User: The target is a bacteriocin from Streptococcus equi: MNERDLVQLIEQTLKDEEVQNNVTYRNLLEESLQQLSLKKPVYLVSTRLAGHISTYLMTNHYEAPKAIIVLAQSIASAPAKHRGLISIPFWLSNIFR

The starting design is an 83-residue minibinder: DVEAAIAAGNYTPRQRRLMRRISGLIAEFNPLFLRQIDSGQRFQASGSRRERRRLLARAKRFHRQAMVADRRFNRVVAAYEAS

The predicted pose of the binder on its target:
Amino acid sequence: MNERDLVQLIEQTLKDEEVQNNVTYRNLLEESLQQLSLKKPVYLVSTRLAGHISTYLMTNHYEAPKAIIVLAQSIASAPAKHRGLISIPFWLSNIFR
Amino acid sequence: DVEAAIAAGNYTPRQRRLMRRISGLIAEFNPLFLRQIDSGQRFQASGSRRERRRLLARAKRFHRQAMVADRRFNRVVAAYEAS
Repeated sequence: MNERDLVQLIEQTLKDEEVQNNVTYRNLLEESLQQLSLKKPVYLVSTRLAGHISTYLMTNHYEAPKAIIVLAQSIASAPAKHRGLISIPFWLSNIFR
Repeated sequence: DVEAAIAAGNYTPRQRRLMRRISGLIAEFNPLFLRQIDSGQRFQASGSRRERRRLLARAKRFHRQAMVADRRFNRVVAAYEAS
């Protein structure tokens, strides 16, 4: 997943009314967009975002907006070996330049 | 593939070792997080008190396992950025 894809996914998730009404998830997503605007690596932002979602799901008995669940699944199921495993090594090379 | 990225660039031995560790930790975290999500969604959908208890306990186990990988990931990324 490249930067453009992650930004689009986060922005689409923020449009969801249930997400807008959940201050915790709204702030988390806005923070992630800010980190991307500061040119933080995509793999770092996406993995940290997934880690925070993992904790918030646990503390809220898995009550979460459906858009958040879709976002989390998209981040964690990003490309299979046959379709885009190259994305993970490619993201790493961006930080390692 | 992290090996392709390593082969395409000029990295120190330390940087290559850290790059491989970062890639491996992401590969460990993602399936654990997906299993946590699946168990949690099944928990939300279940009407059985006994089954909900089992699903929540399963989600907690995957969460703990995912967080071990997440904490190690953050430490290795910090080490790479300092290198």

How does it sit on the target?

Model: Mainly through its second and third helices. On helix 2, F33 rests against target A50, I53, S54 and A72, while Q36 hydrogen-bonds to target S54 and Y62. On helix 3, F73 meets target Y43, L44 and T47. All structures and binding outcomes here are computed predictions, not measurements.

User: Binder Q44, on helix 2, touches target Y62 and E63 and hydrogen-bonds to the H61 backbone. Up, down or flat: how does Q44R affect binding?

Model: Up, by prediction, so this variant becomes the running best. Arginine loses the hydrogen bond but stays against target Y62 and E63. Its positive charge may suit the acidic E63, though no salt bridge appears.

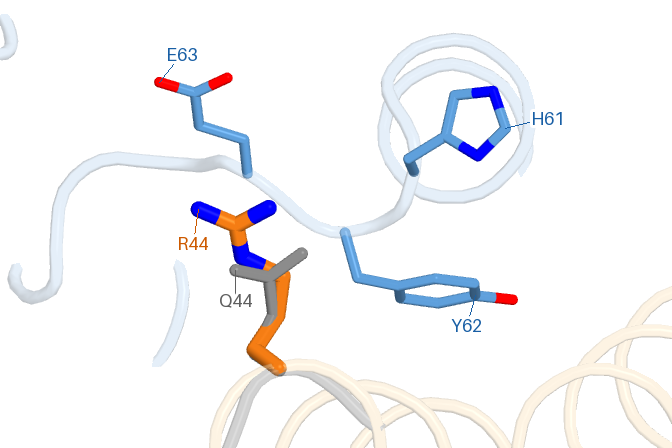
Q44R beside target H61, Y62 and E63, with the old side chain gray, the new one orange and target residues blue. Here and below, any dashes link polar atoms that lie close in one sampled model; some don't hold up in repeat predictions, and the text doesn't count them.

User: Binder G40, on helix 2, grazes target Y62. Is G40T bad news for binding?

Model: Yes, predicted binding is far worse, and glycine stays. Threonine presses against target Y62, while binder Q36 loses its hydrogen bond and packing there and binder L34 leaves target Q73. The added bulk probably disturbs its neighbors more than new contacts elsewhere can repay.

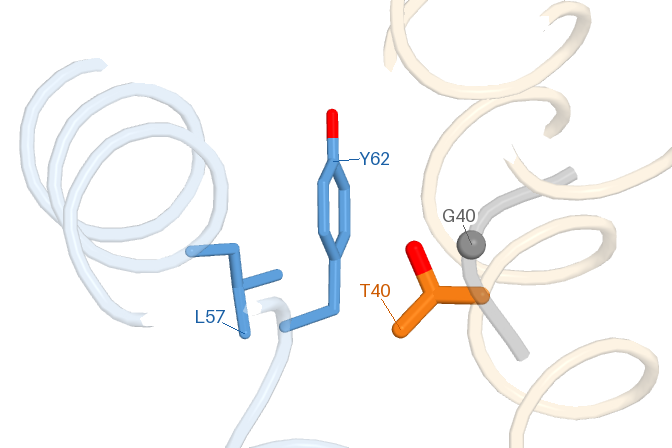
G40T with target L57 and Y62.

User: Binder Q36 hydrogen-bonds to target Y62 and S54, including the S54 backbone. Rate Q36E as positive, negative or null for affinity.

Model: Positive, the prediction says, and it joins Q44R in the running best. Glutamate keeps the side-chain hydrogen bonds but loses the backbone bond and packing at target S54, while binder Q41 gains a bond to the target's Y62 backbone. A carboxylate may be a better acceptor for the serine and tyrosine hydroxyls.

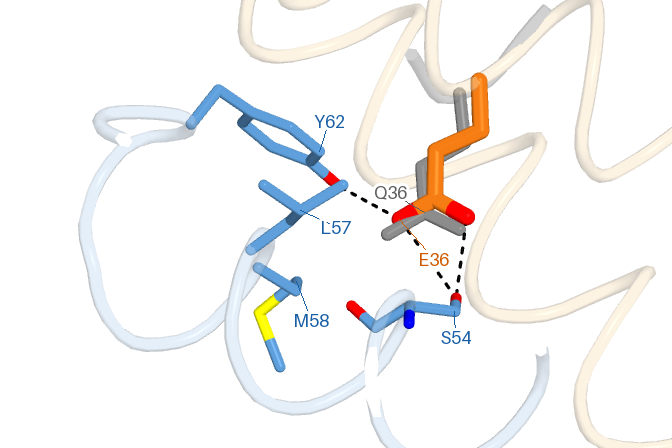
Q36E with target S54, L57, M58 and Y62.

User: D1, in the binder's opening loop, brushes target I88, P89 and S93. What happens to affinity with D1N?

Model: Predicted affinity holds steady, so D1 stays. Asparagine only skims target I86 and I88, and the charge here seems to matter little.

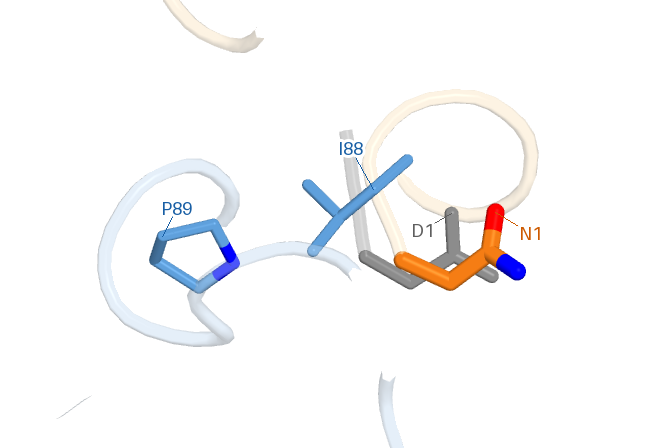
D1N with target I88 and P89.

User: Binder M19, on helix 2, lies against target F96. How does M19P alter the interaction?

Model: Its computed strength is essentially unaltered, and M19 is kept. Proline has no lasting target contact, and the binder shifts, bringing its I6 onto target L92 and its V77 onto target L44. Those contacts may offset the loss.

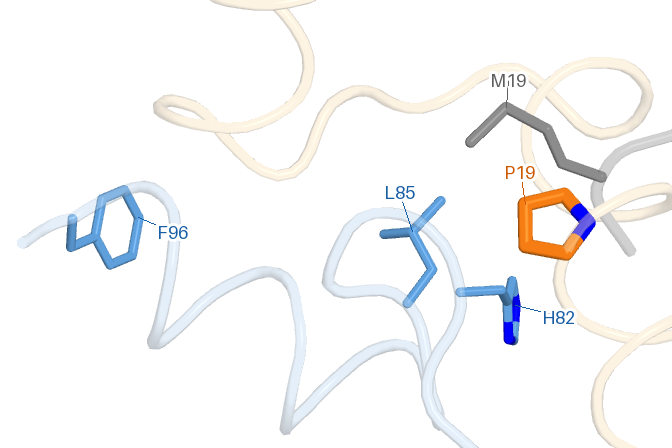
M19P with target H82, L85 and F96.

User: Binder D70, on helix 3, just reaches target T47 and G51. Could D70Y cost the binder some grip?

Model: No, the modelled grip tightens, and D70Y is carried forward with Q44R and Q36E. Tyrosine lies across target T47, R48 and G51, although binder H63 loses touch with target T55. Since glycine has no side chain, G51 probably leaves room for a broad ring to cover surface that aspartate hardly reaches.

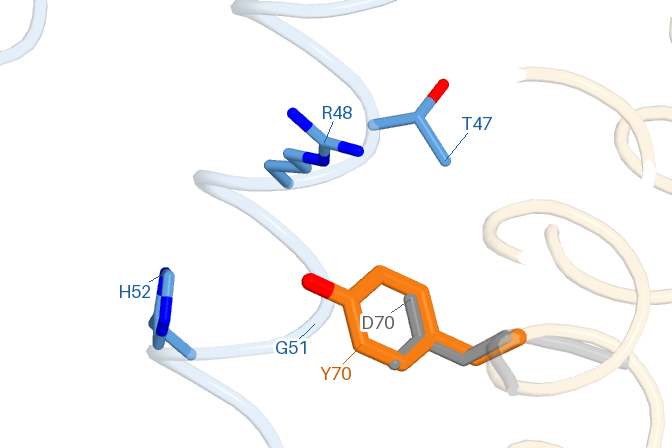
D70Y with target T47, R48, G51 and H52.

User: Binder Y80, on helix 3, now rests on target F96 and hydrogen-bonds to its backbone. Does Y80F send binding up, down or leave it flat?

Model: Flat in the prediction, so Y80 remains. Without the hydroxyl the hydrogen bond disappears, and the ring only grazes target F96. That bond seems to contribute little.

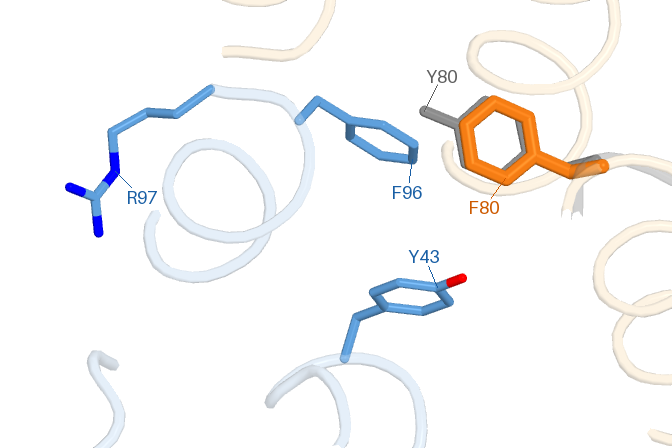
Y80F with target Y43, F96 and R97.

User: In the running best, binder D1 lightly touches target I88. Is D1E bad news?

Model: Neither good nor bad for predicted binding, and it is not adopted. The longer acid finds no stable partner on the target, consistent with a chain end that does little at the interface.

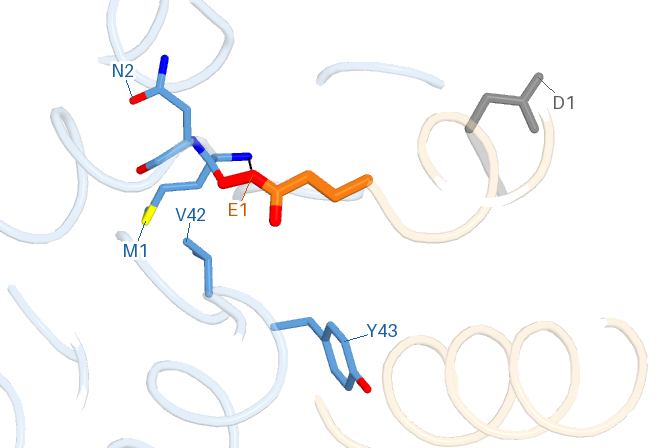
D1E, with the old binder laid onto the new pose and target M1, N2, V42 and Y43 drawn.

User: Binder G40 still skims target Y62. Is G40I positive, negative or null for affinity?

Model: Negative in the prediction, so glycine stays. Isoleucine settles against target Y62 and some contacts form elsewhere, but binder F33 loses target I53, binder L34 loses target Q73, and binder Q41 loses its bond to the Y62 backbone. Polar threonine and nonpolar isoleucine both branch near the backbone, so crowding is a likelier cause than polarity.

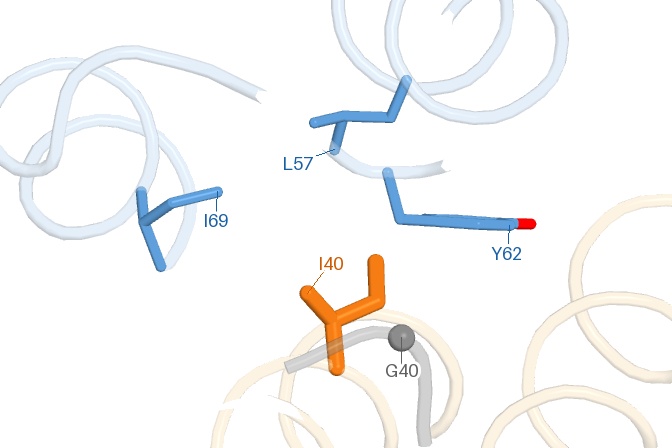
G40I with target L57, Y62 and I69.

User: Binder V2, on helix 1, has no persistent target contact. What happens to affinity when V2M is introduced?

Model: Computed affinity stays level, and the running best is unchanged. Methionine reaches target I88 and L92, and binder M19 also meets that L92, while binder L34 leaves target S77. The added packing may be too peripheral to count.

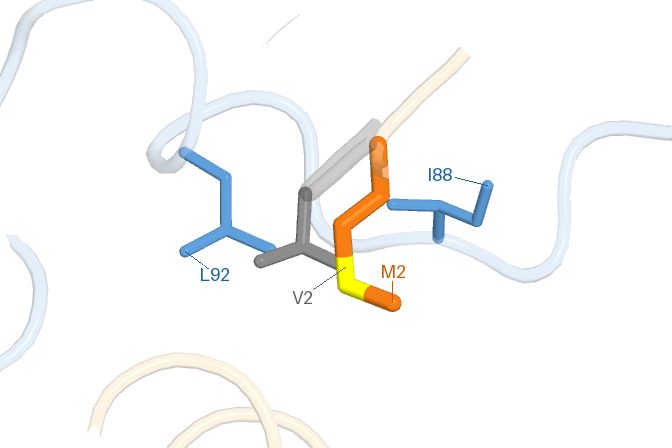
V2M with target I88 and L92.

User: State how Y80L, replacing the binder tyrosine that touches and hydrogen-bonds to target F96, alters the interaction.

Model: It leaves predicted binding about the same, and tyrosine is retained. Leucine makes no lasting contact with the target. Together with Y80F, this suggests that neither hydroxyl nor ring is essential.

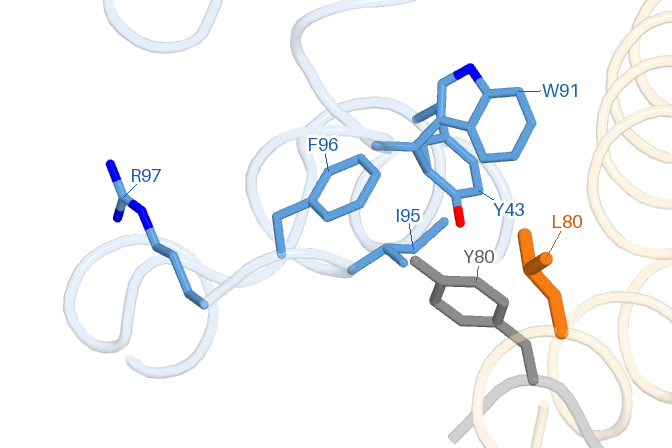
Y80L with target Y43, W91, I95, F96 and R97.

User: Binder F29, on helix 2, leans on target A50. Could F29K loosen the grip?

Model: No, the expected grip is much as before, so F29 stays. Lysine only brushes target T47 and A50, while binder N30 gains a hydrogen bond to the target's A76 backbone. Either that compensates or the ring adds little.

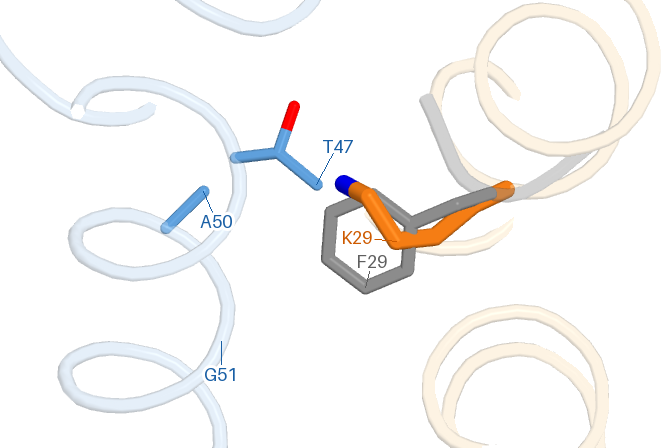
F29K with target T47, A50 and G51.

User: Binder R44 sits against target Y62 and E63. Up, down or flat for R44K?

Model: Predicted binding is flat, and arginine remains. Lysine keeps that packing and forms a salt bridge with target E63, but binder Q41 loses its bond to the target's Y62 backbone. Either positive side chain appears to serve.

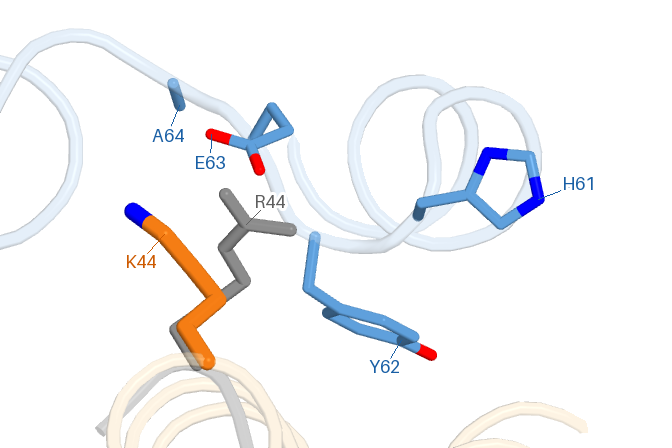
R44K with target H61, Y62, E63 and A64.

User: Binder V2 still lacks a regular partner on the target. Is V2L bad news for binding?

Model: Neither good nor bad, by prediction, so valine stays. Leucine merely grazes target P89, probably too light a touch to matter.

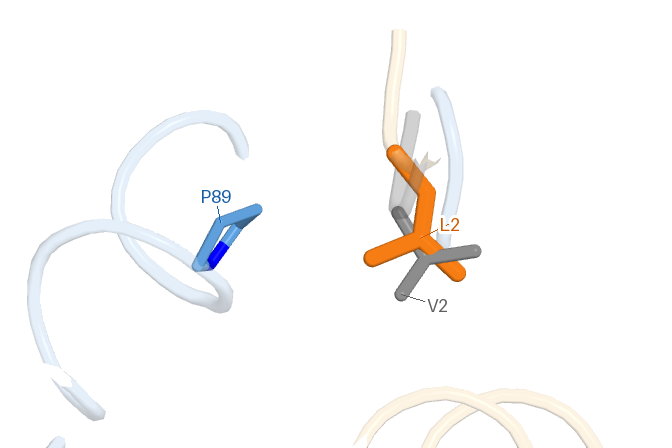
V2L, with the old binder laid onto the new pose and target P89 drawn.

User: Binder L34, on helix 2, contacts target Q73, A76 and S77. Rate the L34I mutation as positive, negative or null for affinity.

Model: It is predicted to be null, and leucine is kept. Isoleucine gives up target Q73 but holds A76 and S77, which is probably enough from a similarly sized hydrophobic residue.

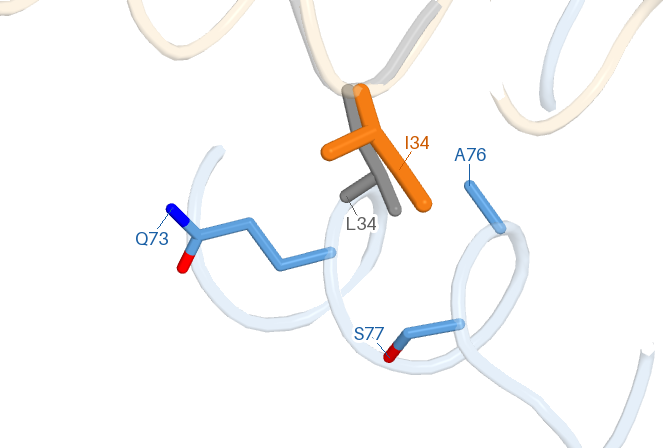
L34I with target Q73, A76 and S77.

User: What happens to affinity when V2T replaces the binder valine that has no firm hold on the target?

Model: Modelled affinity holds steady, and the mutation is not carried forward. Threonine rests against target L92 and S93 and hydrogen-bonds to the S93 backbone. Binder I6 and M19 also reach target L92, while binder L34 loses target S77. As with methionine, extra contacts in this region seem to buy little.

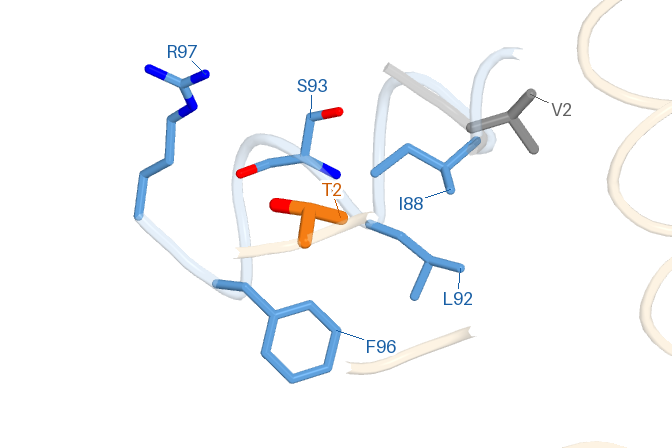
V2T, with the old binder laid onto the new pose and target I88, L92, S93, F96 and R97 drawn.

User: Which design is best overall?

Model: The one carrying Q36E, Q44R and D70Y. It is predicted to bind far better than the start, with a confidently modelled interface. Its sequence is: DVEAAIAAGNYTPRQRRLMRRISGLIAEFNPLFLREIDSGQRFRASGSRRERRRLLARAKRFHRQAMVAYRRFNRVVAAYEAS

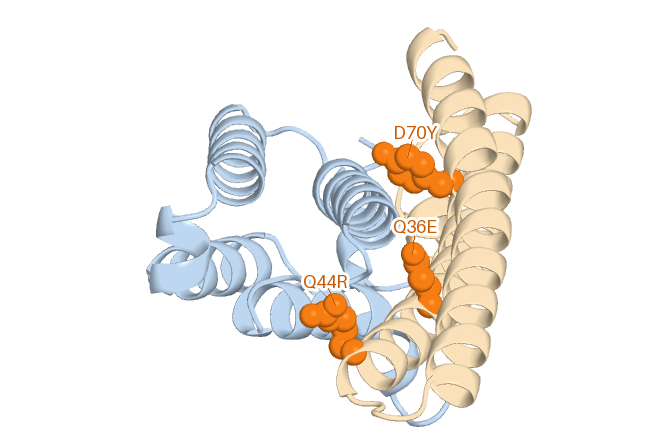
The whole final complex, with the target pale blue, the binder pale orange and the side chains of binder E36, R44 and Y70 as orange spheres.

User: What does this target want from a binder?

Model: The predictions favor an interface carried by helices 2 and 3. At binder position 36 they prefer glutamate, accepting hydrogen bonds from target S54 and Y62. At 44 they prefer a long positive side chain, arginine or lysine, beside target Y62 and E63, and at 70 a tyrosine ring over target T47, R48 and G51. Leucine and isoleucine both serve at 34. Binder F33 and F73 supply broad hydrophobic packing, though no variant tests them.

The mutations tried at binder positions 1, 2, 19, 29 and 80 make little predicted difference, even when they add contacts. What to avoid is a branched side chain such as threonine or isoleucine at binder position 40, where the predictions favor glycine, probably because it leaves room for target Y62.